# A nanobody against a JAB domain-containing protein from Bacillales

An arginine stood out on a loop of the target, a JAB domain-containing protein from Bacillales, where the starting nanobody's CDR3 touched both its side chain and its backbone. All structures and changes in binding described here were computed, not measured.

Target: MEKILEIVKLEQVIKETEYNSFTIRSPFDAAEIVEKLIGNDDREVFLVIGLNTKNQMNIVNRCHIGTINSSLVSCADVMKSLILSNCCSYIVAHNHPSGRSTLEPSREDIQMTERLYQAGKLLGIELLDHLIVSGKKHISLKEKEIFSRFM

Starting binder: QVQLVESGGGPVEAGGSLRLSCAASGRSLNDYYLAWFRQAPGKEREFLSVLRWSTGKTSIADSVKGRFTMSRDPAKITVYLQMNGLKPEDTAVYYCAAMFSYMDELSYEPEQYRDWGQGTQVTVSS

Predicted complex (target, then binder):
């Protein structure tokens, strides 16, 4: 006979970073920190940056490590840290680790971005942008008007 | 990148009026703020006004409030700076600038603006 489990407590383990809180007003601001965090990583890393009401960084979460094209990024996994940290908005980013890598988003990148956009809209935690980085180069899906496709 | 072209500068007598134009092109301005700055000889760039393109809402620097007004024409994709009661101290190069922003807050800092026009000279004679 199996019994229903009760969730008694949810607990985050939070570690301070060496980075100070930083206000993200634009893709240029976001790229500065994202390029530093994952631009030179040798693996694909999916990064979530949660923001407070003043667009200051609340949390940074390396939500997924590994080939993004071969695995699905879960909206639930992304939204957990944002909800628990009481974020009002967020930015996501990932890197392309090879020296040959294009910055153009794949079809899968766009579909994932749309799912996250809709989840954020439903939960009141707005997705502001998705950045793709490689070294010191980046693109913003918001600036490329890809978000205008989501309605 | 937003391309910005200012026009309408030139000489004007003190007490006179002038309207500067800034035509924008290159991409949609929906998430953009457009601003006017000026730079007098030997001085740093001074914020004058900013407009949120999507709403047309503006803010004007206190130093020129009541004399300068910013507006837009969505059909021509152009912003304007109407300058009245001009003084010799208003002599400067006037710049149009654009900023892409996630925030519904205005910025007065030139460093936040990534796209700049070439500037147009306004010279106010006494």
């Amino acid at each position: 006979m199996e019994k229903i489990l009760e969730i008694v407590k949810l607990e985050q383990v939070i570690k301070e970073t060496e980075y100070n809180s930083f206000t993200i007003r634009s893709p240029f601001d976001a790229a500065e920190i994202v390029e530093k965090l994952i631009g030179n990583d040798d693996r694909e890393v999916f990064l979530v940056i949660g923001l407070n009401t003043k667009n200051q960084m609340n949390i940074v979460n390396r939500c997924h490590i590994g080939t993004i094209n071969s695995s699905l990024v879960s909206c639930a996994d992304v939204m957990k840290s944002l909800i628990l940290s009481n974020c009002c908005s967020y930015i996501v980013a990932h890197n392309h680790p090879s020296g040959r890598s294009t910055l153009e988003p794949s079809r899968e990148d766009i579909q994932m971005t749309e799912r996250l956009y809709q989840a954020g809209k439903l939960l009141g935690i707005e997705l502001l942008d998705h950045l793709i980085v490689s070294g010191k180069k980046h693109i913003s899906l918001k600036e490329k008007e890809i978000f205008s496709r989501f309605m | 990148q937003v391309q910005l072209v200012e026009s309408g500068g030139g000489p004007v007598e003190a007490g006179g009026s002038l309207r500067l134009s800034c035509a924008a092109s290159g991409r949609s301005l929906n998430d953009y703020y457009l601003a006017w700055f000026r730079q007098a000889p030997g001085k740093e760039r001074e914020f004058l006004s900013v407009l949120r393109w999507s709403t047309g809402k503006t803010s004007i620097a206190d130093s020129v409030k009541g004399r300068f007004t910013m507006s837009r024409d969505p059909a021509k994709i152009t912003v304007y700076l109407q300058m009245n009661g001009l003084k010799p101290e208003d002599t400067a190069v006037y710049y149009c600038a654009a900023m892409f922003s996630y925030m519904d807050e205005l910025s007065y800092e030139p460093e936040q603006y990534r796209d700049w026009g070439q500037g147009t000279q306004v010279t106010v004679s006494s």

Numbering runs sequentially along each chain, without an antibody scheme. Each step altered the parent sequence, the best design so far, and was compared with it. Substitutions were carried forward only where stated.

Step 1. Arg27 to Gly in CDR1, with Tyr102 to Arg in CDR3, rendered the binder far less potent at binding the target, as predicted. Arg27 had only grazed the target, but Tyr102 had nestled among target Ile24, Arg25, Ser26, Pro27, Ile91, Leu128 and Asp129, hydrogen bonding to Asp129 and, backbone to backbone, to Arg25. The variant could not be placed reliably, perhaps because arginine suited this partly hydrophobic pocket poorly.

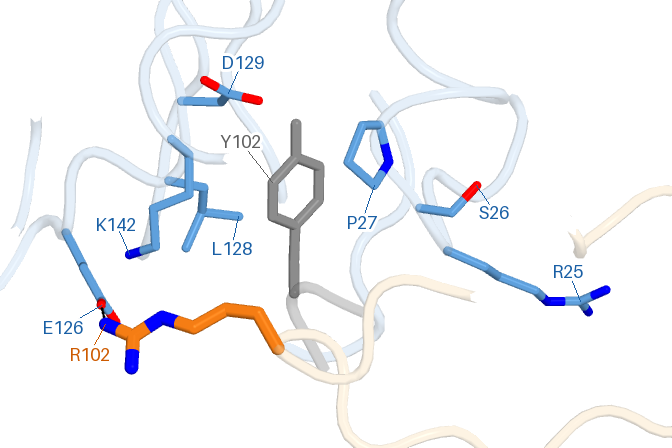
Tyr102 to Arg near target Arg25, Leu128 and Asp129, with the old side chain gray, the new one orange and target residues blue. Each close-up shows one of several predicted models, with close polar atoms joined by dashes; the text follows the consensus of the predictions, so the two can differ.

Step 2. For the CDR3 variant Phe100 to Asp with Met103 to Leu, predicted affinity was similar to the parent's. Asp100 kept the ring's contacts with target Pro27, Lys142 and Glu143 and added a salt bridge to Lys142. Leu103, like methionine, lay against target Arg25 and Asn55. Binder Arg27 and Asp31 also gained salt bridges, yet no advantage followed.

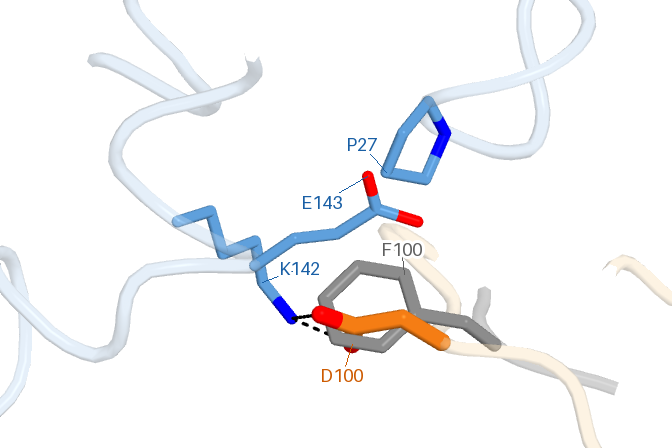
Phe100 to Asp beside target Pro27, Lys142 and Glu143.

Step 3. When Tyr33 to Leu in CDR1 and Phe100 to Gln were introduced, the model showed tighter binding. Neither residue at 33 touched the target steadily. Gln100 kept phenylalanine's neighbors, and its amide may have better suited charged Lys142 and Glu143. Elsewhere, binder Glu111 replaced Arg114 against target Phe28. Neither substitution could be credited alone, and both entered the parent sequence.

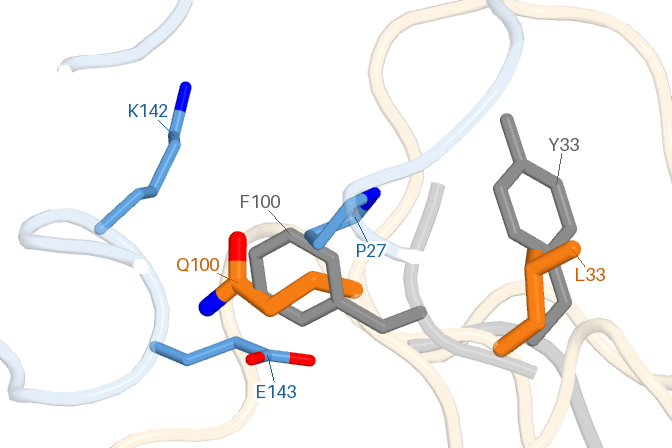
Phe100 to Gln and Tyr33 to Leu, with target Pro27, Lys142 and Glu143.

Step 4. Per the model, Glu109 to Lys and Glu111 to Asp, both in CDR3, probably impaired recognition of the target. Glu109 had brushed target Arg25, which a lysine might repel, and the shorter Asp111 apparently could not reach target Phe28. Neither new residue held a steady contact.

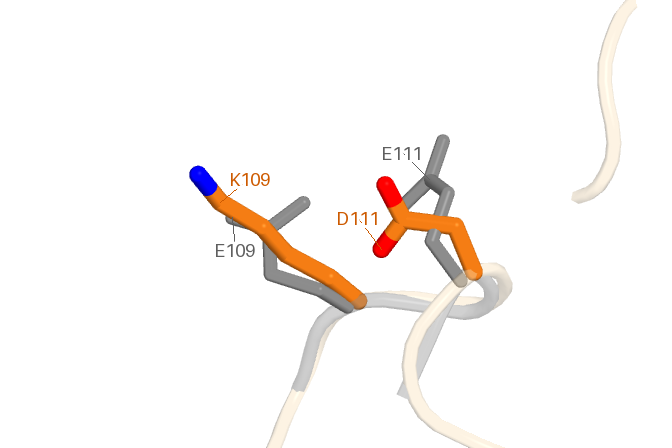
Glu111 to Asp and Glu109 to Lys, with the old binder laid onto the new pose and no target residue near enough to draw.

Step 5. The model suggested that Gln100 to Phe with Met103 to Gly left affinity lower than before. Phe100 met the same target residues as glutamine, but Gly103, having no side chain, gave up Arg25 and Asn55. Binder Ser28 also lost its backbone hydrogen bond to target Glu145.

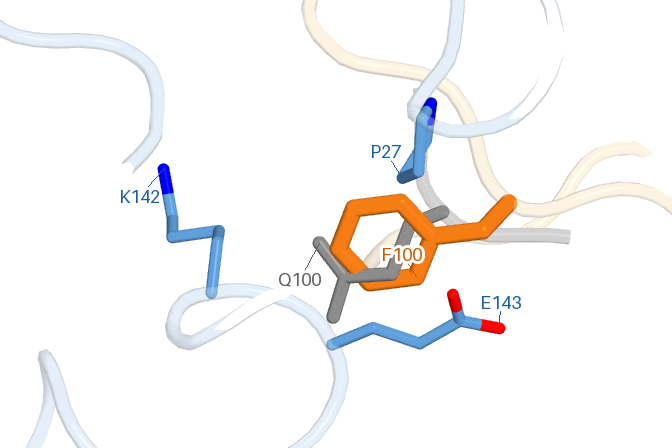
Gln100 to Phe beside target Pro27, Lys142 and Glu143.

Step 6. For predicted binding, Tyr102 to Lys with Arg114 to Lys in CDR3 was severely detrimental. In the parent, Arg114 had hydrogen bonded to target His138 and the Pro27 backbone and formed a salt bridge with Glu143. No dependable binding position emerged for the variant, plausibly because lysine could not replace the ring at 102.

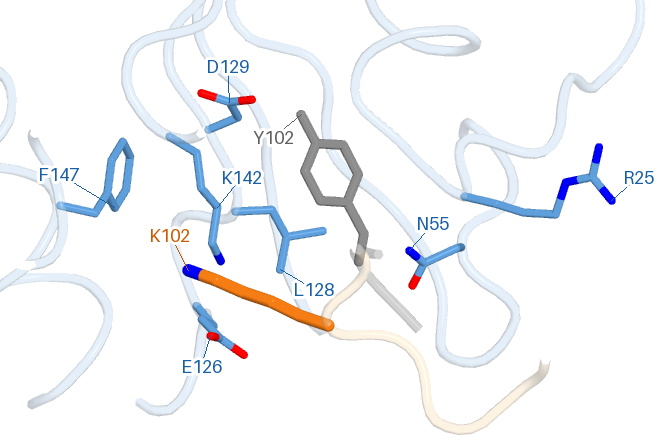
Tyr102 to Lys, laid onto the earlier pose, near target Arg25, Leu128 and Asp129.

Step 7. Ser28 to Ala in CDR1, with Tyr102 to Ser, made the binder a much weaker predicted partner. Ser28 had bonded to target Glu145 through its backbone, which alanine could in principle also do. Serine at 102 offered a hydroxyl without the ring that filled the pocket, the likelier reason the variant's placement was uncertain.

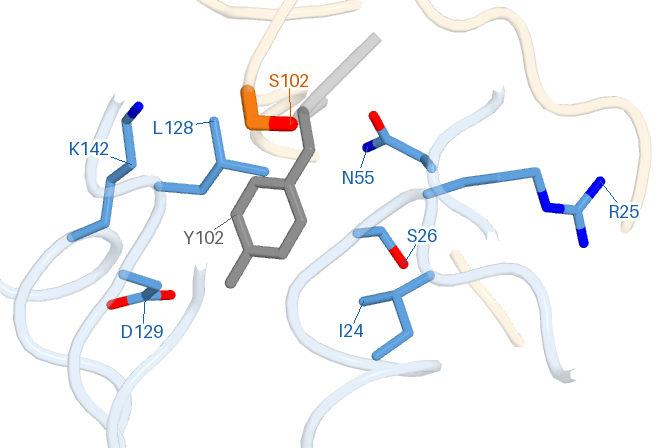
Tyr102 to Ser, laid onto the earlier pose, near target Ile24, Leu128 and Asp129.

Step 8. For Tyr102 to Thr with Arg114 to Tyr, computed affinity was far lower. The model settled on no trustworthy arrangement. Threonine was probably too short to span the pocket to target Asp129, while tyrosine at 114 lacked the charge to pair with Glu143.

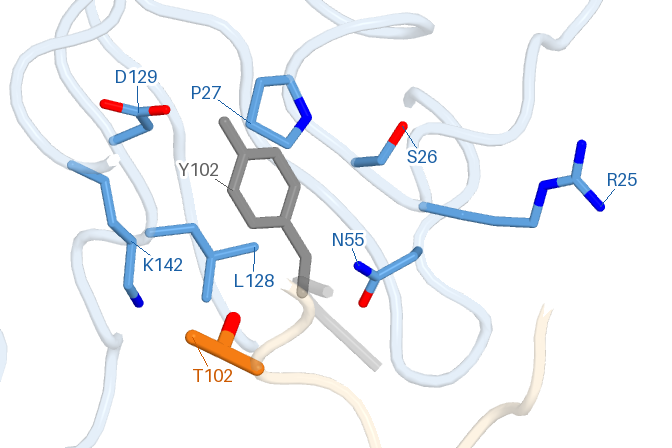
Tyr102 to Thr, laid onto the earlier pose, near target Arg25, Leu128 and Asp129.

Step 9. With Ser28 to Pro and Glu111 to Tyr, the model showed much looser binding. Proline, which has no backbone NH, lost the hydrogen bond to target Glu145 and only skimmed it. Tyr111 did not take over glutamate's contact with target Phe28, despite the chance to stack rings.

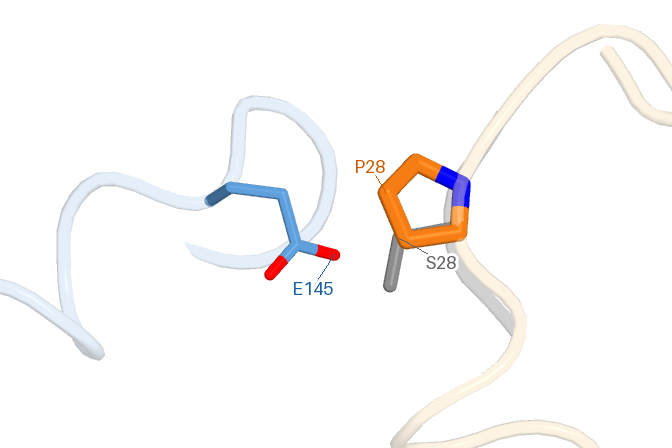
Ser28 to Pro by target Glu145, with the old binder laid onto the new pose.

Step 10. Per the model, Tyr102 to Phe with Arg114 to Asn probably impaired recognition severely. Phenylalanine kept the ring but lacked the hydroxyl to bond with target Asp129, and asparagine lacked the charge for Glu143. The variant had no reliable placement, and the two effects could not be separated.

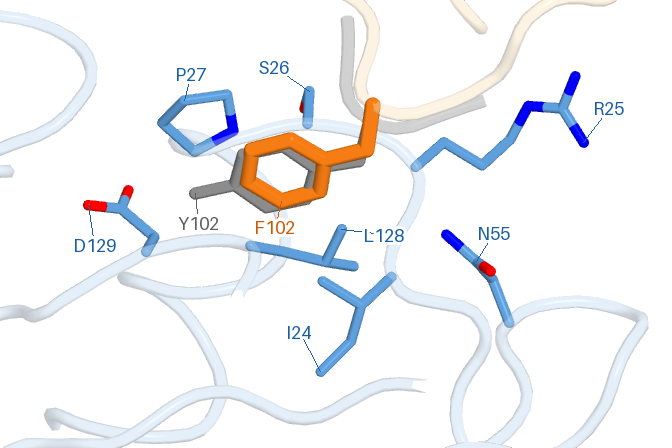
Tyr102 to Phe among target Ile24, Pro27, Leu128 and Asp129.

Step 11. The model suggested that Arg27 to Lys with Tyr102 to Leu lowered affinity. Lys27 kept a hydrogen bond to the target's Glu143 backbone but let go of Glu145. Leu102 preserved the backbone pairing with target Arg25 but lost Ile24, Ile91 and Asp129, suggesting that it filled the pocket only partly.

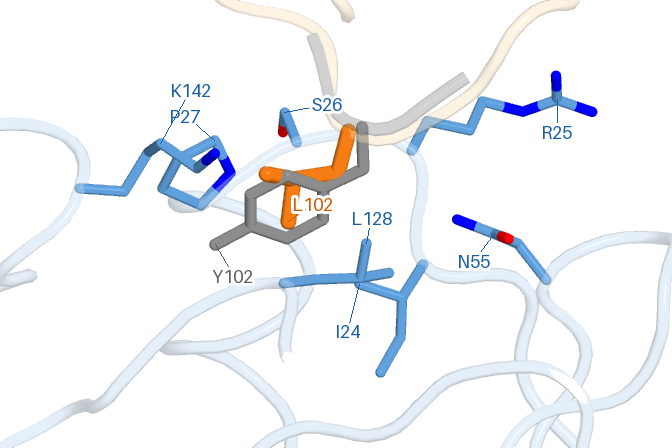
Tyr102 to Leu near target Arg25, Pro27, Asn55 and Leu128.

Step 12. As far as modelled binding went, Glu111 to Asp with Arg114 to Lys was detrimental. Asp111 again fell short of target Phe28. Lys114 retained the salt bridge with Glu143 but lost arginine's contacts with Pro27 and His138.

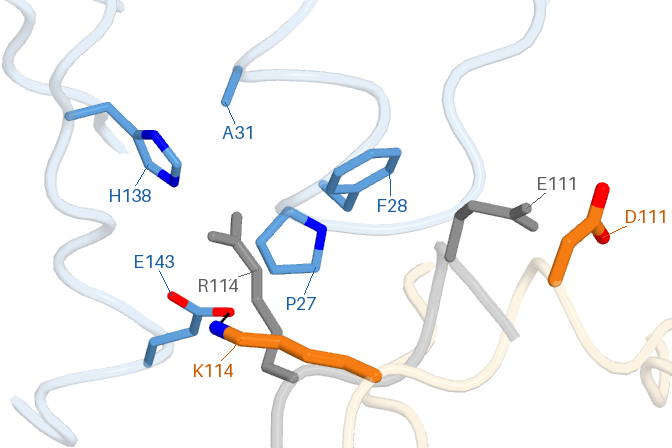
Arg114 to Lys and Glu111 to Asp, with target Pro27, Phe28, His138 and Glu143.

Step 13. Ser28 to Lys with Glu111 to Trp rendered the binder far less potent in the prediction. Lys28 kept the backbone bond to target Glu145, but Trp111 merely grazed Phe28 and Asp29. Its bulk may have disturbed neighboring binder Gln112, which lost its hydrogen bonds to target Ser26 and Asp29.

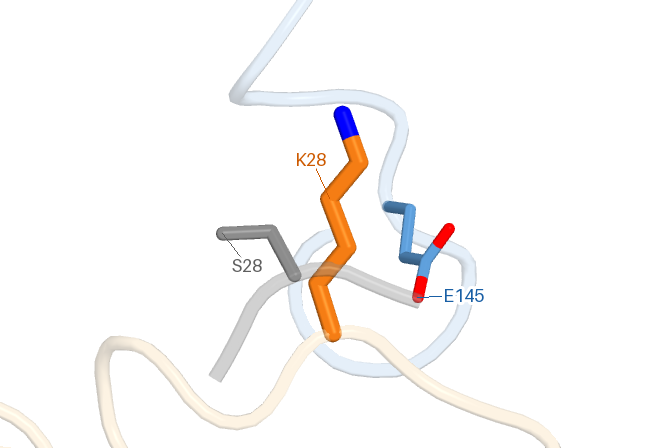
Ser28 to Lys beside target Glu145.

Step 14. For the CDR3 variant Ser101 to Lys with Gln112 to Tyr, predicted affinity was much lower. Position 101 touched the target only lightly either way, though lysine brought a like charge near Arg25. Tyr112 rested against target Phe28 and Asp29, apparently a poor trade for glutamine's hydrogen bonds to Ser26 and Asp29.

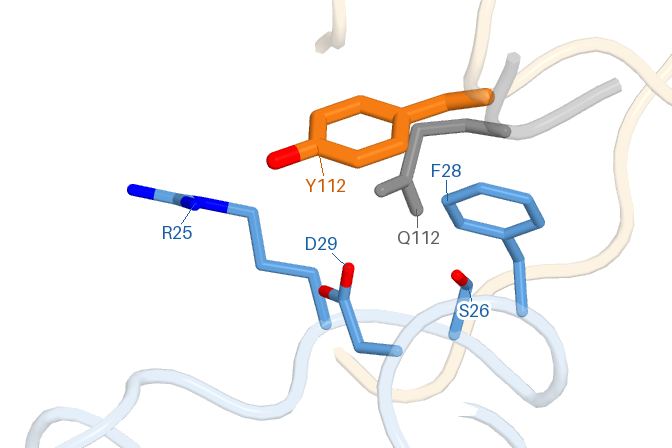
Gln112 to Tyr near target Ser26, Phe28 and Asp29.

Step 15. Introducing Met103 to Thr and Arg114 to Ser gave tighter predicted binding. Thr103 still lay against target Arg25 and Asn55, whose polarity may suit it. Ser114 surrendered arginine's hydrogen bonds and salt bridge, so the direct contacts did not explain the gain. CDR1 may have compensated, since binder Arg27 added a hydrogen bond to the target's Lys142 backbone and Ser28 a side-chain bond to Glu145. Both substitutions joined the parent sequence.

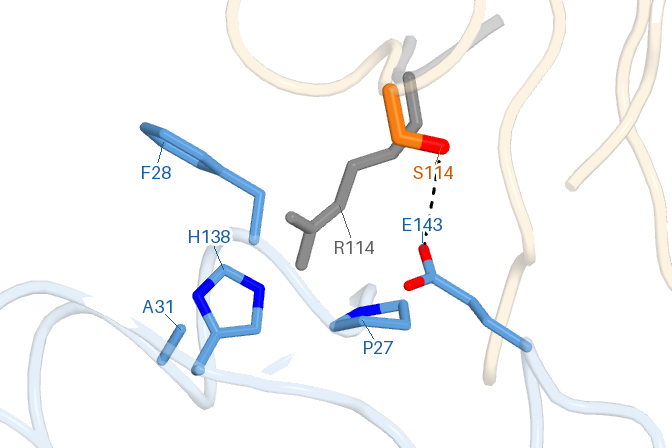
Arg114 to Ser near target Pro27, His138 and Glu143.

Step 16. Per the model, Arg27 to Gln with Tyr102 to Phe probably weakened recognition. Gln27 still touched target Glu145 but lost the bonds to the Lys142 and Glu143 backbone. Phe102 stayed in the pocket, without the Ile91 contact or the Asp129 hydrogen bond. Either set of losses could have mattered.

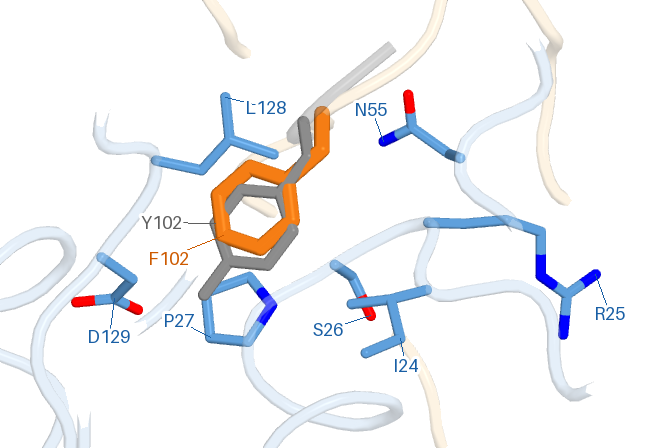
Tyr102 to Phe beside target Ile24, Arg25, Leu128 and Asp129.

Step 17. The model suggested that Ser28 to Asp, with Met99 to Ser in CDR3, left affinity far lower than before. Asp28 kept only the backbone bond to target Glu145 and set one acid beside another. Position 99 scarcely met target Ser26 in either form, but binder Glu109, Glu111 and Gln112 all lost contacts, hinting that CDR3 had shifted.

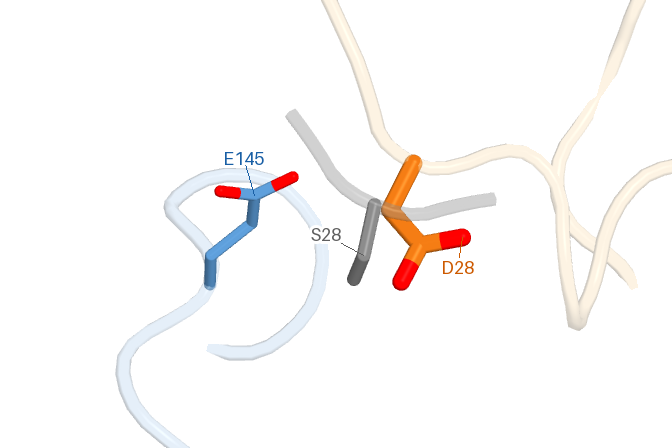
Ser28 to Asp beside target Glu145.

Step 18. For predicted binding, Gln100 to Phe with Glu109 to Asp was detrimental. Phe100 kept the same neighbors, while Asp109, presumably too short, lost the salt bridge that glutamate made with target Arg25 in the parent. Binder Arg27 and Ser28 also lost their newly gained hydrogen bonds.

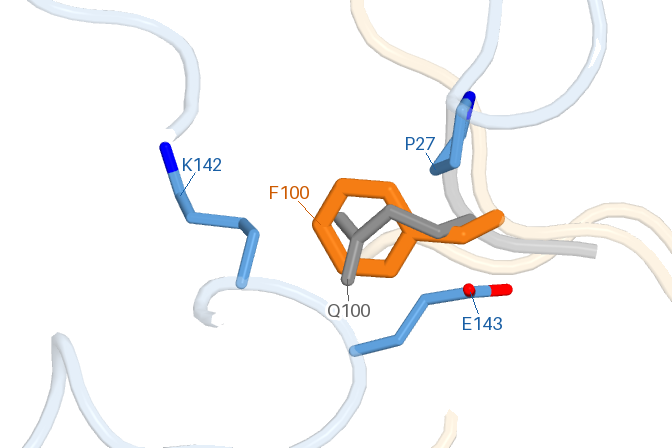
Gln100 to Phe with target Pro27, Lys142 and Glu143.

The best design came from step 15 and carried Tyr33 to Leu, Phe100 to Gln, Met103 to Thr and Arg114 to Ser. Its interface was modelled with confidence, and it was predicted to bind far better than the starting binder.

Final binder: QVQLVESGGGPVEAGGSLRLSCAASGRSLNDYLLAWFRQAPGKEREFLSVLRWSTGKTSIADSVKGRFTMSRDPAKITVYLQMNGLKPEDTAVYYCAAMQSYTDELSYEPEQYSDWGQGTQVTVSS

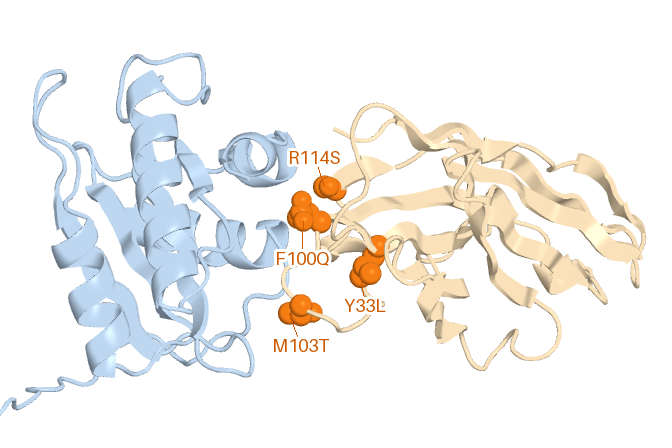
The final complex, with the target pale blue, the binder pale orange and side chains that differ from the start as orange spheres.

Because substitutions came in pairs, preferences at single positions remained inferences. Above all, the predictions favored binder Tyr102, with its ring in the pocket lined by target Ile24, Pro27, Ile91 and Leu128 and its hydroxyl on Asp129. Elsewhere in CDR3 they favored full-length glutamates at 109 and 111 to reach target Arg25 and Phe28, and an amide at 112 to bond with Ser26 and Asp29. Polar Gln100 and Thr103 and a small Ser114 featured in the best design. In CDR1 they favored Arg27 for the target's Lys142 and Glu143 backbone and Ser28 for Glu145. They argued against replacing Tyr102 or Ser28, shortening the glutamates, leaving 103 without a side chain, or putting aromatic rings at 111 or 112.